The target is L-threonylcarbamoyladenylate synthase from Anaerobiospirillum thomasii.

Target sequence: MSDNAIDLKIRRCADILRSGGVVVCPTEGIYGLSAAADHDDAILRIIDIKRRDPNKGLIMVGSSFEMVRKYIDVSAIAPDTFRQMLCTWPGHHTWVVPCTSLVSLHLTGNRKTIAVRVSPFNILQRLCEYTQSPLVSTSANISGSSPIDNIGALHDTFGDLVDYILDEPCGGAKKPSTIHDSLSGRILRP

Starting minibinder sequence: NEKVEYMVYIYNSSIIMKRHGIPKDSPDAKFIRALVDSVERGEPPKEIDRVKKLYQELLKLER

Co-folded model of the target and the binder:
């Protein structure tokens, strides 16, 4: 019964994402401000919210490589690096990759790269699958403060700014994801 | 991981053939394109031994 209740929340959250809404949802470690990757107006809302909090870094999150593949210019990645990337996924590993023209210009700016993760976290996987799209996400915090870690504070801070808050715990990761650079092969954040 | 190697074979075969000007209507180009399309539809790996062999032959062009 509680598993069914959680699934109903996830499906409602996904319906809002598919309609171009902005949500707060749990991730592996912290709560994220999220939108579907194919909704430019929702991505702009996230950017607008984060201007009130200048701490911003947008990451594309998918449930599988197949879901994110069309956003990644695989031809620009060396074969051994491509193998390494796929071996880390699903996993708490984010890769900065060359992007295709399908990626929203609001996400890339003047860069030709995006940060991508295929998440092992069940709620994010189901959100992506029910939304039928990767999500773009950033930390759910304001004014340069630490990420918010309790549901009451999330509602107080974001309740008037977003269309839904998915009231479920994060996955318990104690560190942010490892960040890799696909072009140099370097680890940007261990 | 068998799926990781499969992805390496199909995507890098496609890249090598494009780099070396192999015609899009050649049998090998059609074969690889069909496997890429299959993966993009979410279908499981198929023709694994055949695609591995083709990839190994294509790598010879990179010398």
């Amino acid at each position: 019964m509680s598993d069914n209740a959680i699934d109903l929340k996830i499906r409602r959250c996904a319906d809002i994402l598919r309609s171009g809404g902005v949500v707060v949802c749990p991730t592996e470690g912290i709560y994220g401000l999220s939108a579907a990757a194919d909704h430019d107006d929702a991505i702009l809302r996230i950017i607008d919210i984060k201007r009130r909090d200048p701490n911003k870094g947008l990451i594309m999150v998918g449930s599988s490589f197949e879901m994110v593949r069309k956003y990644i210019d695989v031809s620009a990645i060396a074969p051994d690096t491509f193998r390494q990337m796929l071996c880390t996924w699903p996993g708490h590993h984010t890769w900065v990759v060359p992007c295709t023209s399908l990626v929203s210009l609001h996400l890339t700016g003047n860069r030709k790269t995006i940060a991508v993760r295929v998440s092992p976290f069940n709620i994010l996987q189901r959100l992506c699958e029910y939304t039928q799209s990767p999500l773009v996400s950033t930390s759910a915090n304001i004014s340069g403060s630490s990420p918010i870690d309790n549901i009451g504070a999330l509602h107080d801070t974001f309740g008037d700014l977003v269309d839904y808050i998915l009231d479920e715990p994060c996955g318990g990761a104690k560190k942010p994801s490892t960040i890799h650079d696909s072009l140099s092969g370097r680890i940007l954040r261990p | 991981n068998e799926k990781v190697e499969y992805m390496v074979y199909i995507y890098n075969s496609s890249i090598i053939m494009k780099r070396h000007g192999i015609p899009k209507d050649s049998p090998d180009a059609k074969f690889i394109r069909a496997l890429v399309d299959s993966v993009e539809r979410g279908e499981p790996p198929k023709e694994i031994d055949r695609v591995k062999k083709l990839y190994q032959e294509l790598l010879k062009l990179e010398r």

All structures and binding effects described here were computed, not measured.

The first variant combined M7P and E40Y. In the binder's first helix, Met7 lay against the target's Phe65, Glu66 and Leu86, while Glu40, in its second helix, formed a salt bridge with the target's Arg69. The takeaway for this pair was that predicted binding deteriorated sharply. The variant could not be placed reliably on the target. Proline disrupts helices and tyrosine lacks glutamate's charge, so either substitution could have been responsible.

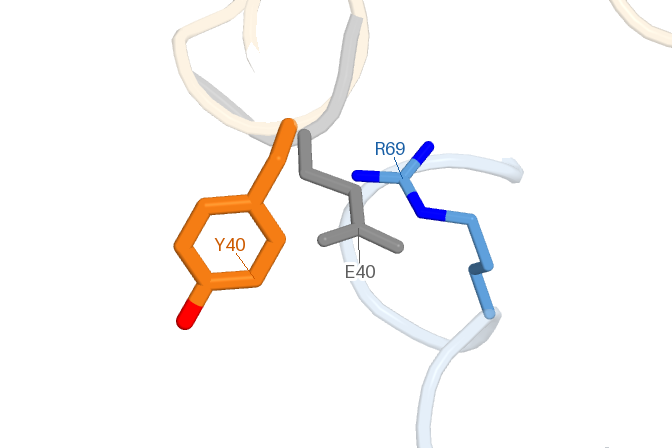
E40Y near the target's Arg69, with the variant laid onto the earlier design's pose (old side chain gray, new one orange, target residues blue). These views use one predicted model apiece and draw its polar contacts as dashes; the discussion ignores those that don't recur across predictions.

K3A shortened the binder's Lys3, a first-helix residue that formed a salt bridge with the target's Glu66. It seemed that this substitution, placed in the parent sequence, was highly unfavorable to predicted binding. No dependable binding arrangement emerged. Alanine is small and uncharged, which suggested that the charge pairing with Glu66 mattered.

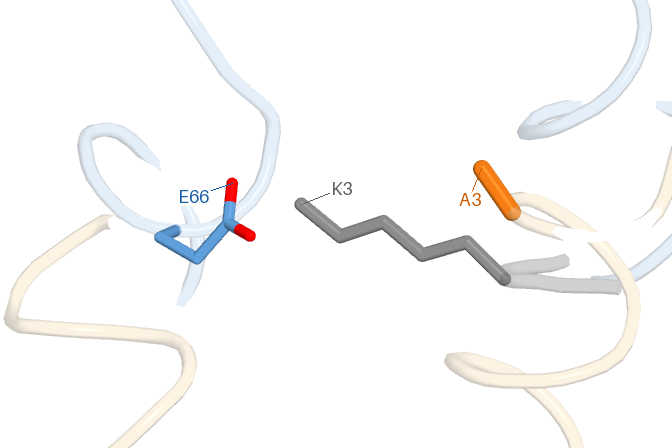
K3A and the target's Glu66.

E5A replaced the binder's Glu5, also in the first helix, which both rested against the target's Arg83 and formed a salt bridge with it. The computed verdict was a severely impaired binder. Its position on the target was uncertain. Alanine favors helices, so the likelier cause was the loss of glutamate's reach and negative charge.

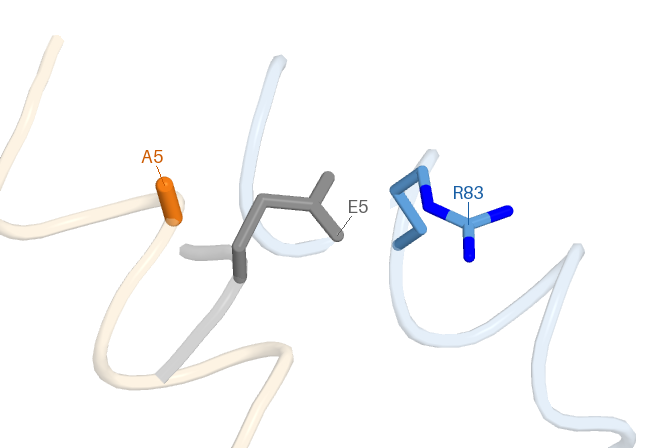
E5A and the target's Arg83.

E5K reversed the charge of that same partner of Arg83. Its effect on predicted binding was strongly detrimental, and again the complex could not be modelled with confidence. Lysine restored a long side chain, but its positive charge would be expected to repel the arginine. Length alone did not appear to be enough.

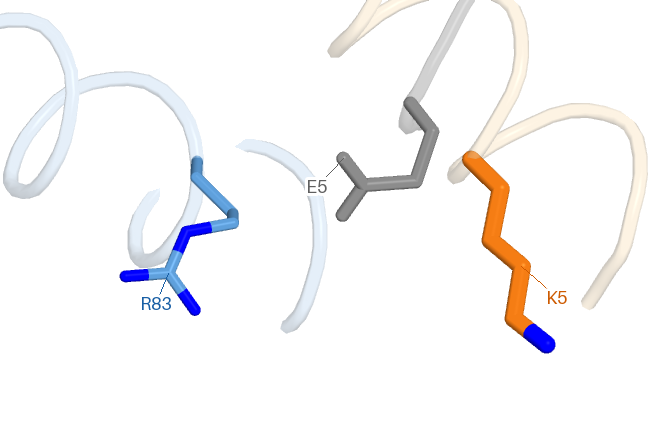
E5K and the target's Arg83.

The next variant paired K3R with I15V, both in the first helix. Lys3 had bridged to the target's Glu66, and Ile15 had touched its Val74 and Ser75. Taken together, the substitutions were predicted to bind the target more tightly than the parent sequence. Arg3 kept the salt bridge, and Val15 kept the same neighbors. Arginine's broad charged group may have suited Glu66, or the smaller valine may have fitted more comfortably, but the contacts did not explain the gain. Both substitutions were carried forward into a new parent sequence.

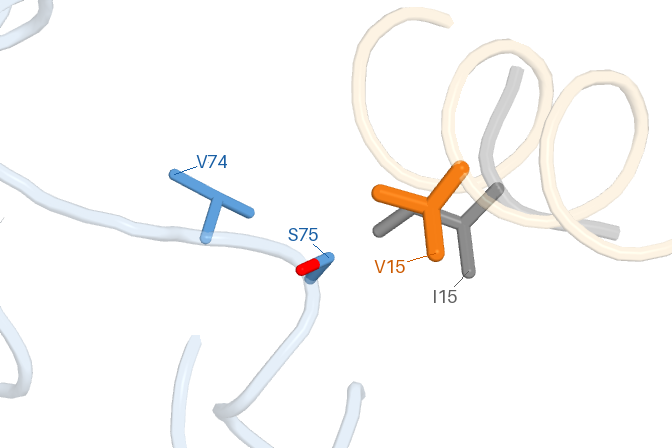
I15V with the target's Val74 and Ser75.

E5Q and V15Y altered the binder's salt bridge to Arg83 and its contact with Val74 and Ser75. Here the takeaway was a steep decline in predicted binding, with no trustworthy placement on the target. Glutamine has nearly the shape of glutamate but no charge, while tyrosine needs far more room than valine. Lost attraction, crowding or both could have contributed.

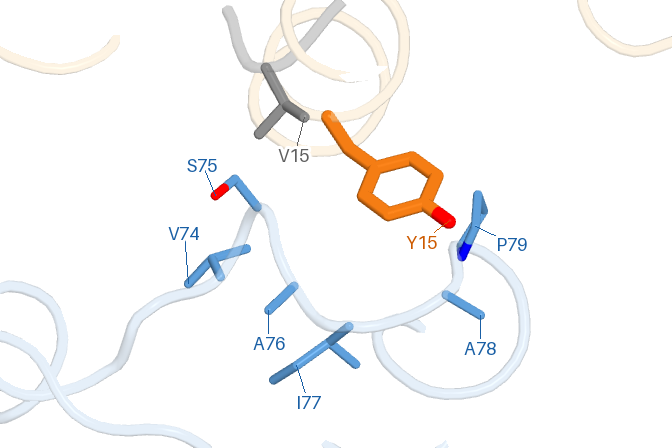
V15Y beside target residues Val74, Ser75, Ala76, Ile77, Ala78 and Pro79.

M7F was combined with E40N. In the current parent sequence, Met7 touched the target's Phe65 and Leu86, and Glu40 paired with Arg69. The combination appeared unfavorable to modelled binding. Phe7 retained both hydrophobic neighbors and also reached Glu66, whereas Asn40 only grazed Arg69. The missing salt bridge or a poorer fit of the rigid ring might have outweighed the added contact, though the two effects could not be separated.

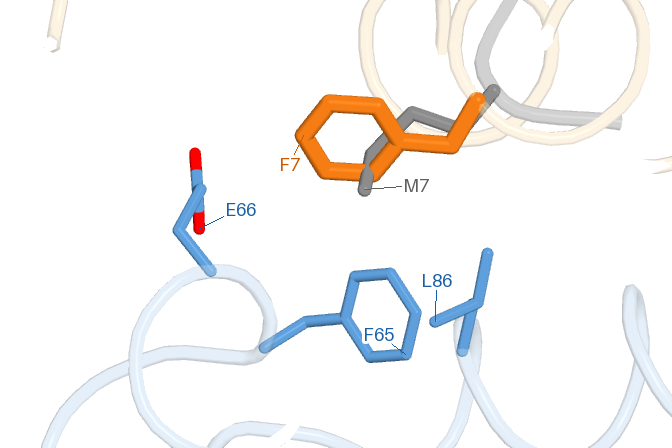
M7F with the target's Phe65, Glu66 and Leu86.

R3Y and E5D changed the binder residues that formed salt bridges with Glu66 and Arg83, respectively. The predicted verdict for this variant was a greatly impaired binder, and its docking site was left unresolved. Tyrosine removed the positive charge facing Glu66. Aspartate stayed negative, but is shorter than glutamate and less suited to helices. Because they came together, this variant could not show whether aspartate alone would be tolerated.

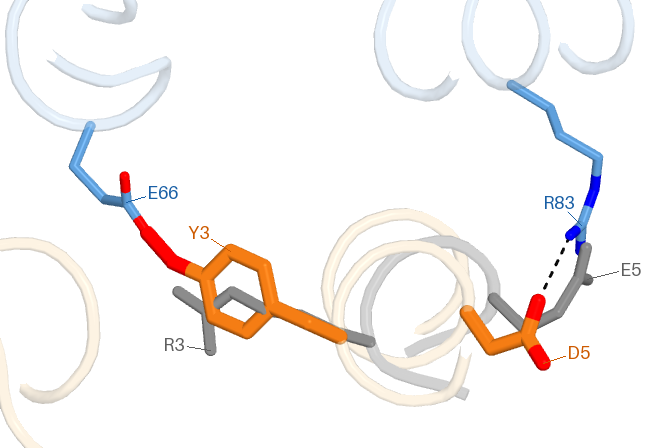
E5D and R3Y with the target's Arg83 and Glu66.

E5F put an aromatic ring in place of the glutamate paired with the target's Arg83. The computed effect on binding was very detrimental, and no reliable complex was obtained. Aromatic rings can stack against arginine, but here that possibility apparently could not replace an opposite charge.

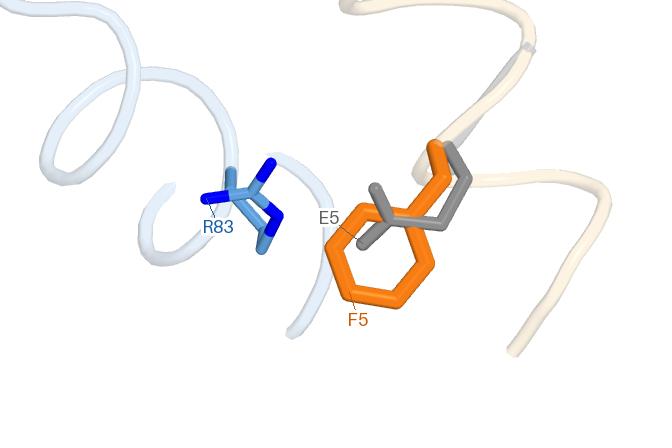
E5F near the target's Arg83, with the variant laid onto the earlier design's pose.

M7L exchanged the binder's Met7, which sat against Phe65 and Leu86, for another hydrophobic residue. Taken alone, this variant was expected to bind less tightly than the parent sequence. Leu7 still touched Leu86 but no longer reached Phe65. Methionine's long, flexible, unbranched chain probably fitted between these helical target residues better than the shorter, branched leucine did.

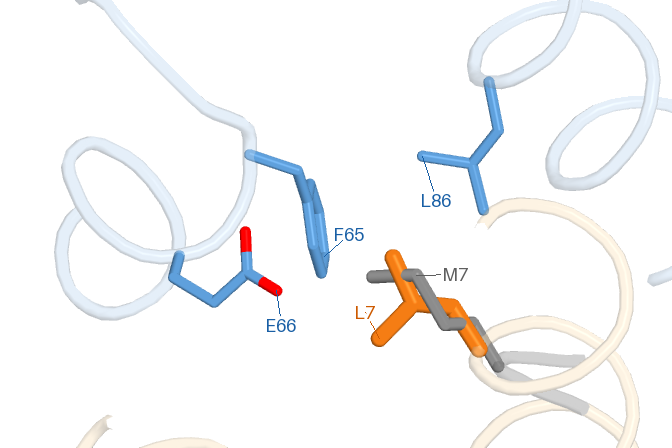
M7L with the target's Phe65, Glu66 and Leu86.

E5Y returned to the binder's Glu5 and its salt bridge with Arg83. The takeaway was that predicted binding fell a long way. Tyr5 did lie against Arg83, but the salt bridge was gone. As with the other substitutions at this position, the result suggested that Arg83 needed a well-placed negative charge, and that simply covering it was insufficient.

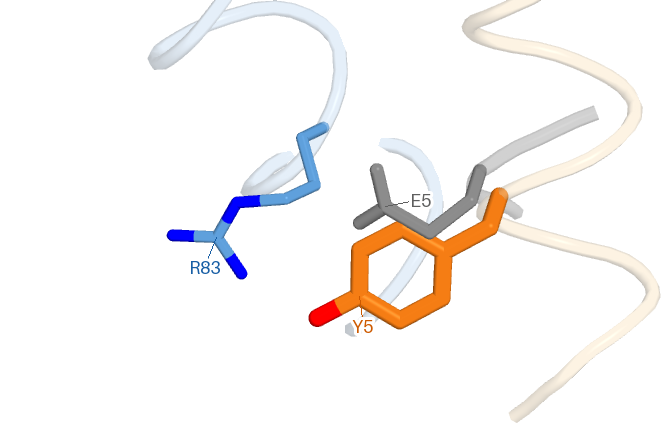
E5Y and the target's Arg83.

R19L and Y55M changed two binder residues at the fringe of the interface. Arg19, in the first helix, made only glancing contact with the target's Ser75, as did Tyr55, in the third helix, with Pro79. It seemed that this pair was very unfavorable to computed binding. The variant had no well-defined position on the target. Such faint contacts did not explain so large a loss, and an effect on the binder's own fold was only a possibility.

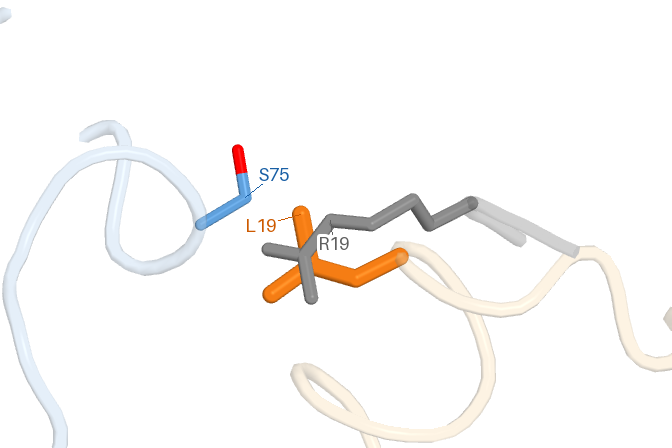
R19L and the target's Ser75.

R3G and E40L replaced the binder's charged partners for Glu66 and Arg69. The modelled verdict was a much weaker binder, whose placement was in doubt. Neither new residue could form a salt bridge, and glycine may also have loosened the start of the first helix. The result agreed with K3A, although the share due to Leu40 was unknown.

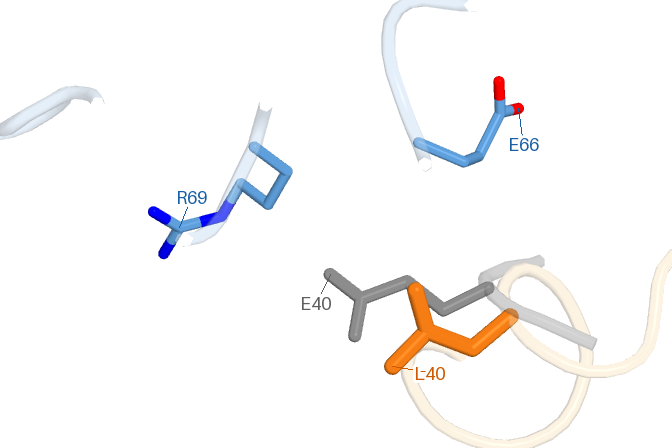
E40L near the target's Glu66 and Arg69, with the variant laid onto the earlier design's pose.

E5I was paired with R19E, changing the binder's salt bridge to Arg83 and its marginal contact with Ser75. The effect on predicted binding was markedly detrimental, and no convincing complex formed in the model. Losing the charge at position 5 could have been sufficient, given the earlier single substitutions, so little could be concluded about Glu19.

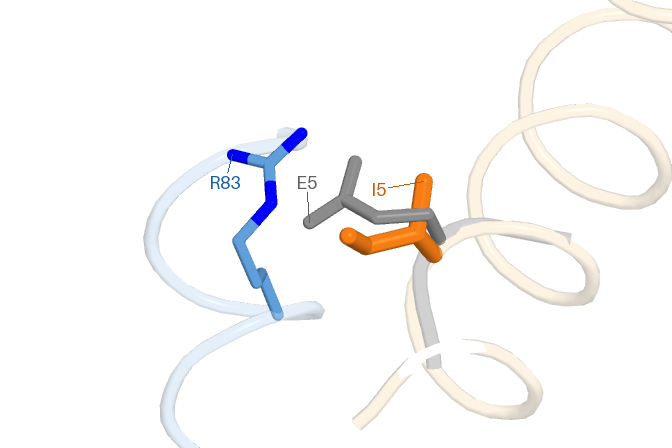
E5I near the target's Arg83, with the variant laid onto the earlier design's pose.

N12Y enlarged the binder's Asn12, a first-helix residue that touched the target's Pro79. On its own, this variant was predicted to bind more tightly than the parent sequence. Tyr12 nestled against Val74, Pro79 and Phe82 and hydrogen-bonded to the backbone of Val74 and of Ile77, a loop residue. Its ring probably covered a hydrophobic patch that asparagine had left underused, while its hydroxyl satisfied nearby backbone groups. Elsewhere, the binder's Val15 lost contact with Val74 and Glu40 lost its salt bridge to Arg69, but the new interactions apparently more than compensated. The substitution was kept.

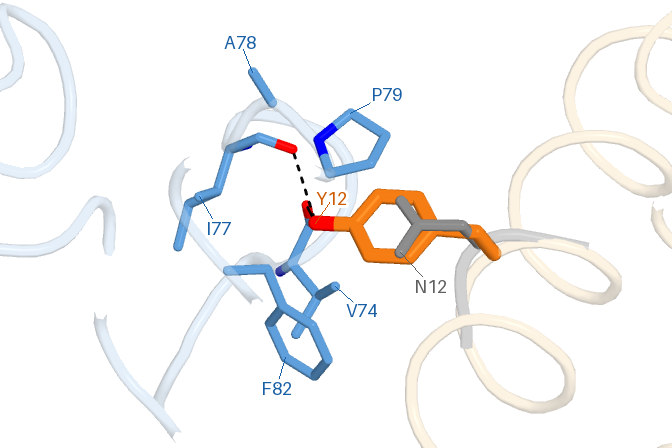
N12Y with the target's Val74, Ile77, Ala78, Pro79 and Phe82.

The best design overall carried K3R, N12Y and I15V. It had a confidently modelled interface and was predicted to bind far better than the starting design.

Final sequence: NERVEYMVYIYYSSVIMKRHGIPKDSPDAKFIRALVDSVERGEPPKEIDRVKKLYQELLKLER

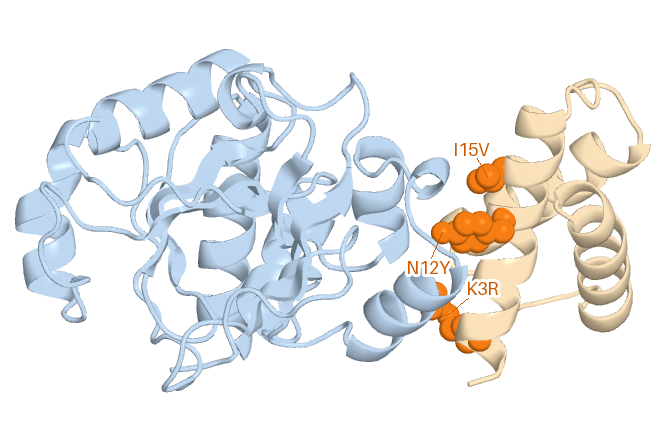
The whole final complex, with the target pale blue, the binder pale orange and the side chains that differ from the start as orange spheres.

For this target, the predictions favor a binder whose first helix carries most of the interface, combining charge pairs with hydrophobic contacts. They favor a positive residue at binder position 3, arginine in the best design, facing the target's Glu66, and glutamate at position 5 facing Arg83. Every variant that gave up either pairing fared much worse in the models.

Position 7 appears best served by methionine spanning Phe65 and Leu86, and position 12 by tyrosine, whose ring meets Val74, Pro79 and Phe82 while it hydrogen-bonds to the target's backbone. A compact valine at position 15 sits against Ser75. The binder's Val4 (against Arg83, Leu86 and Cys87), Val8 (against Phe82 and Arg83) and Tyr11 (against Phe65 and Arg69) complete this face, although they were never varied. In the second helix, Val39 and Glu40 end up against Glu66, so the original bridge to Arg69 seems dispensable once Tyr12 is present.

The predictions argue against alanine at position 3, neutral or positive residues at position 5, and leucine at position 7. Proline or glycine in the first helix, a bulky residue at position 15, and changes at positions 19, 40 and 55 also call for caution, though these were tested only in combination with other substitutions.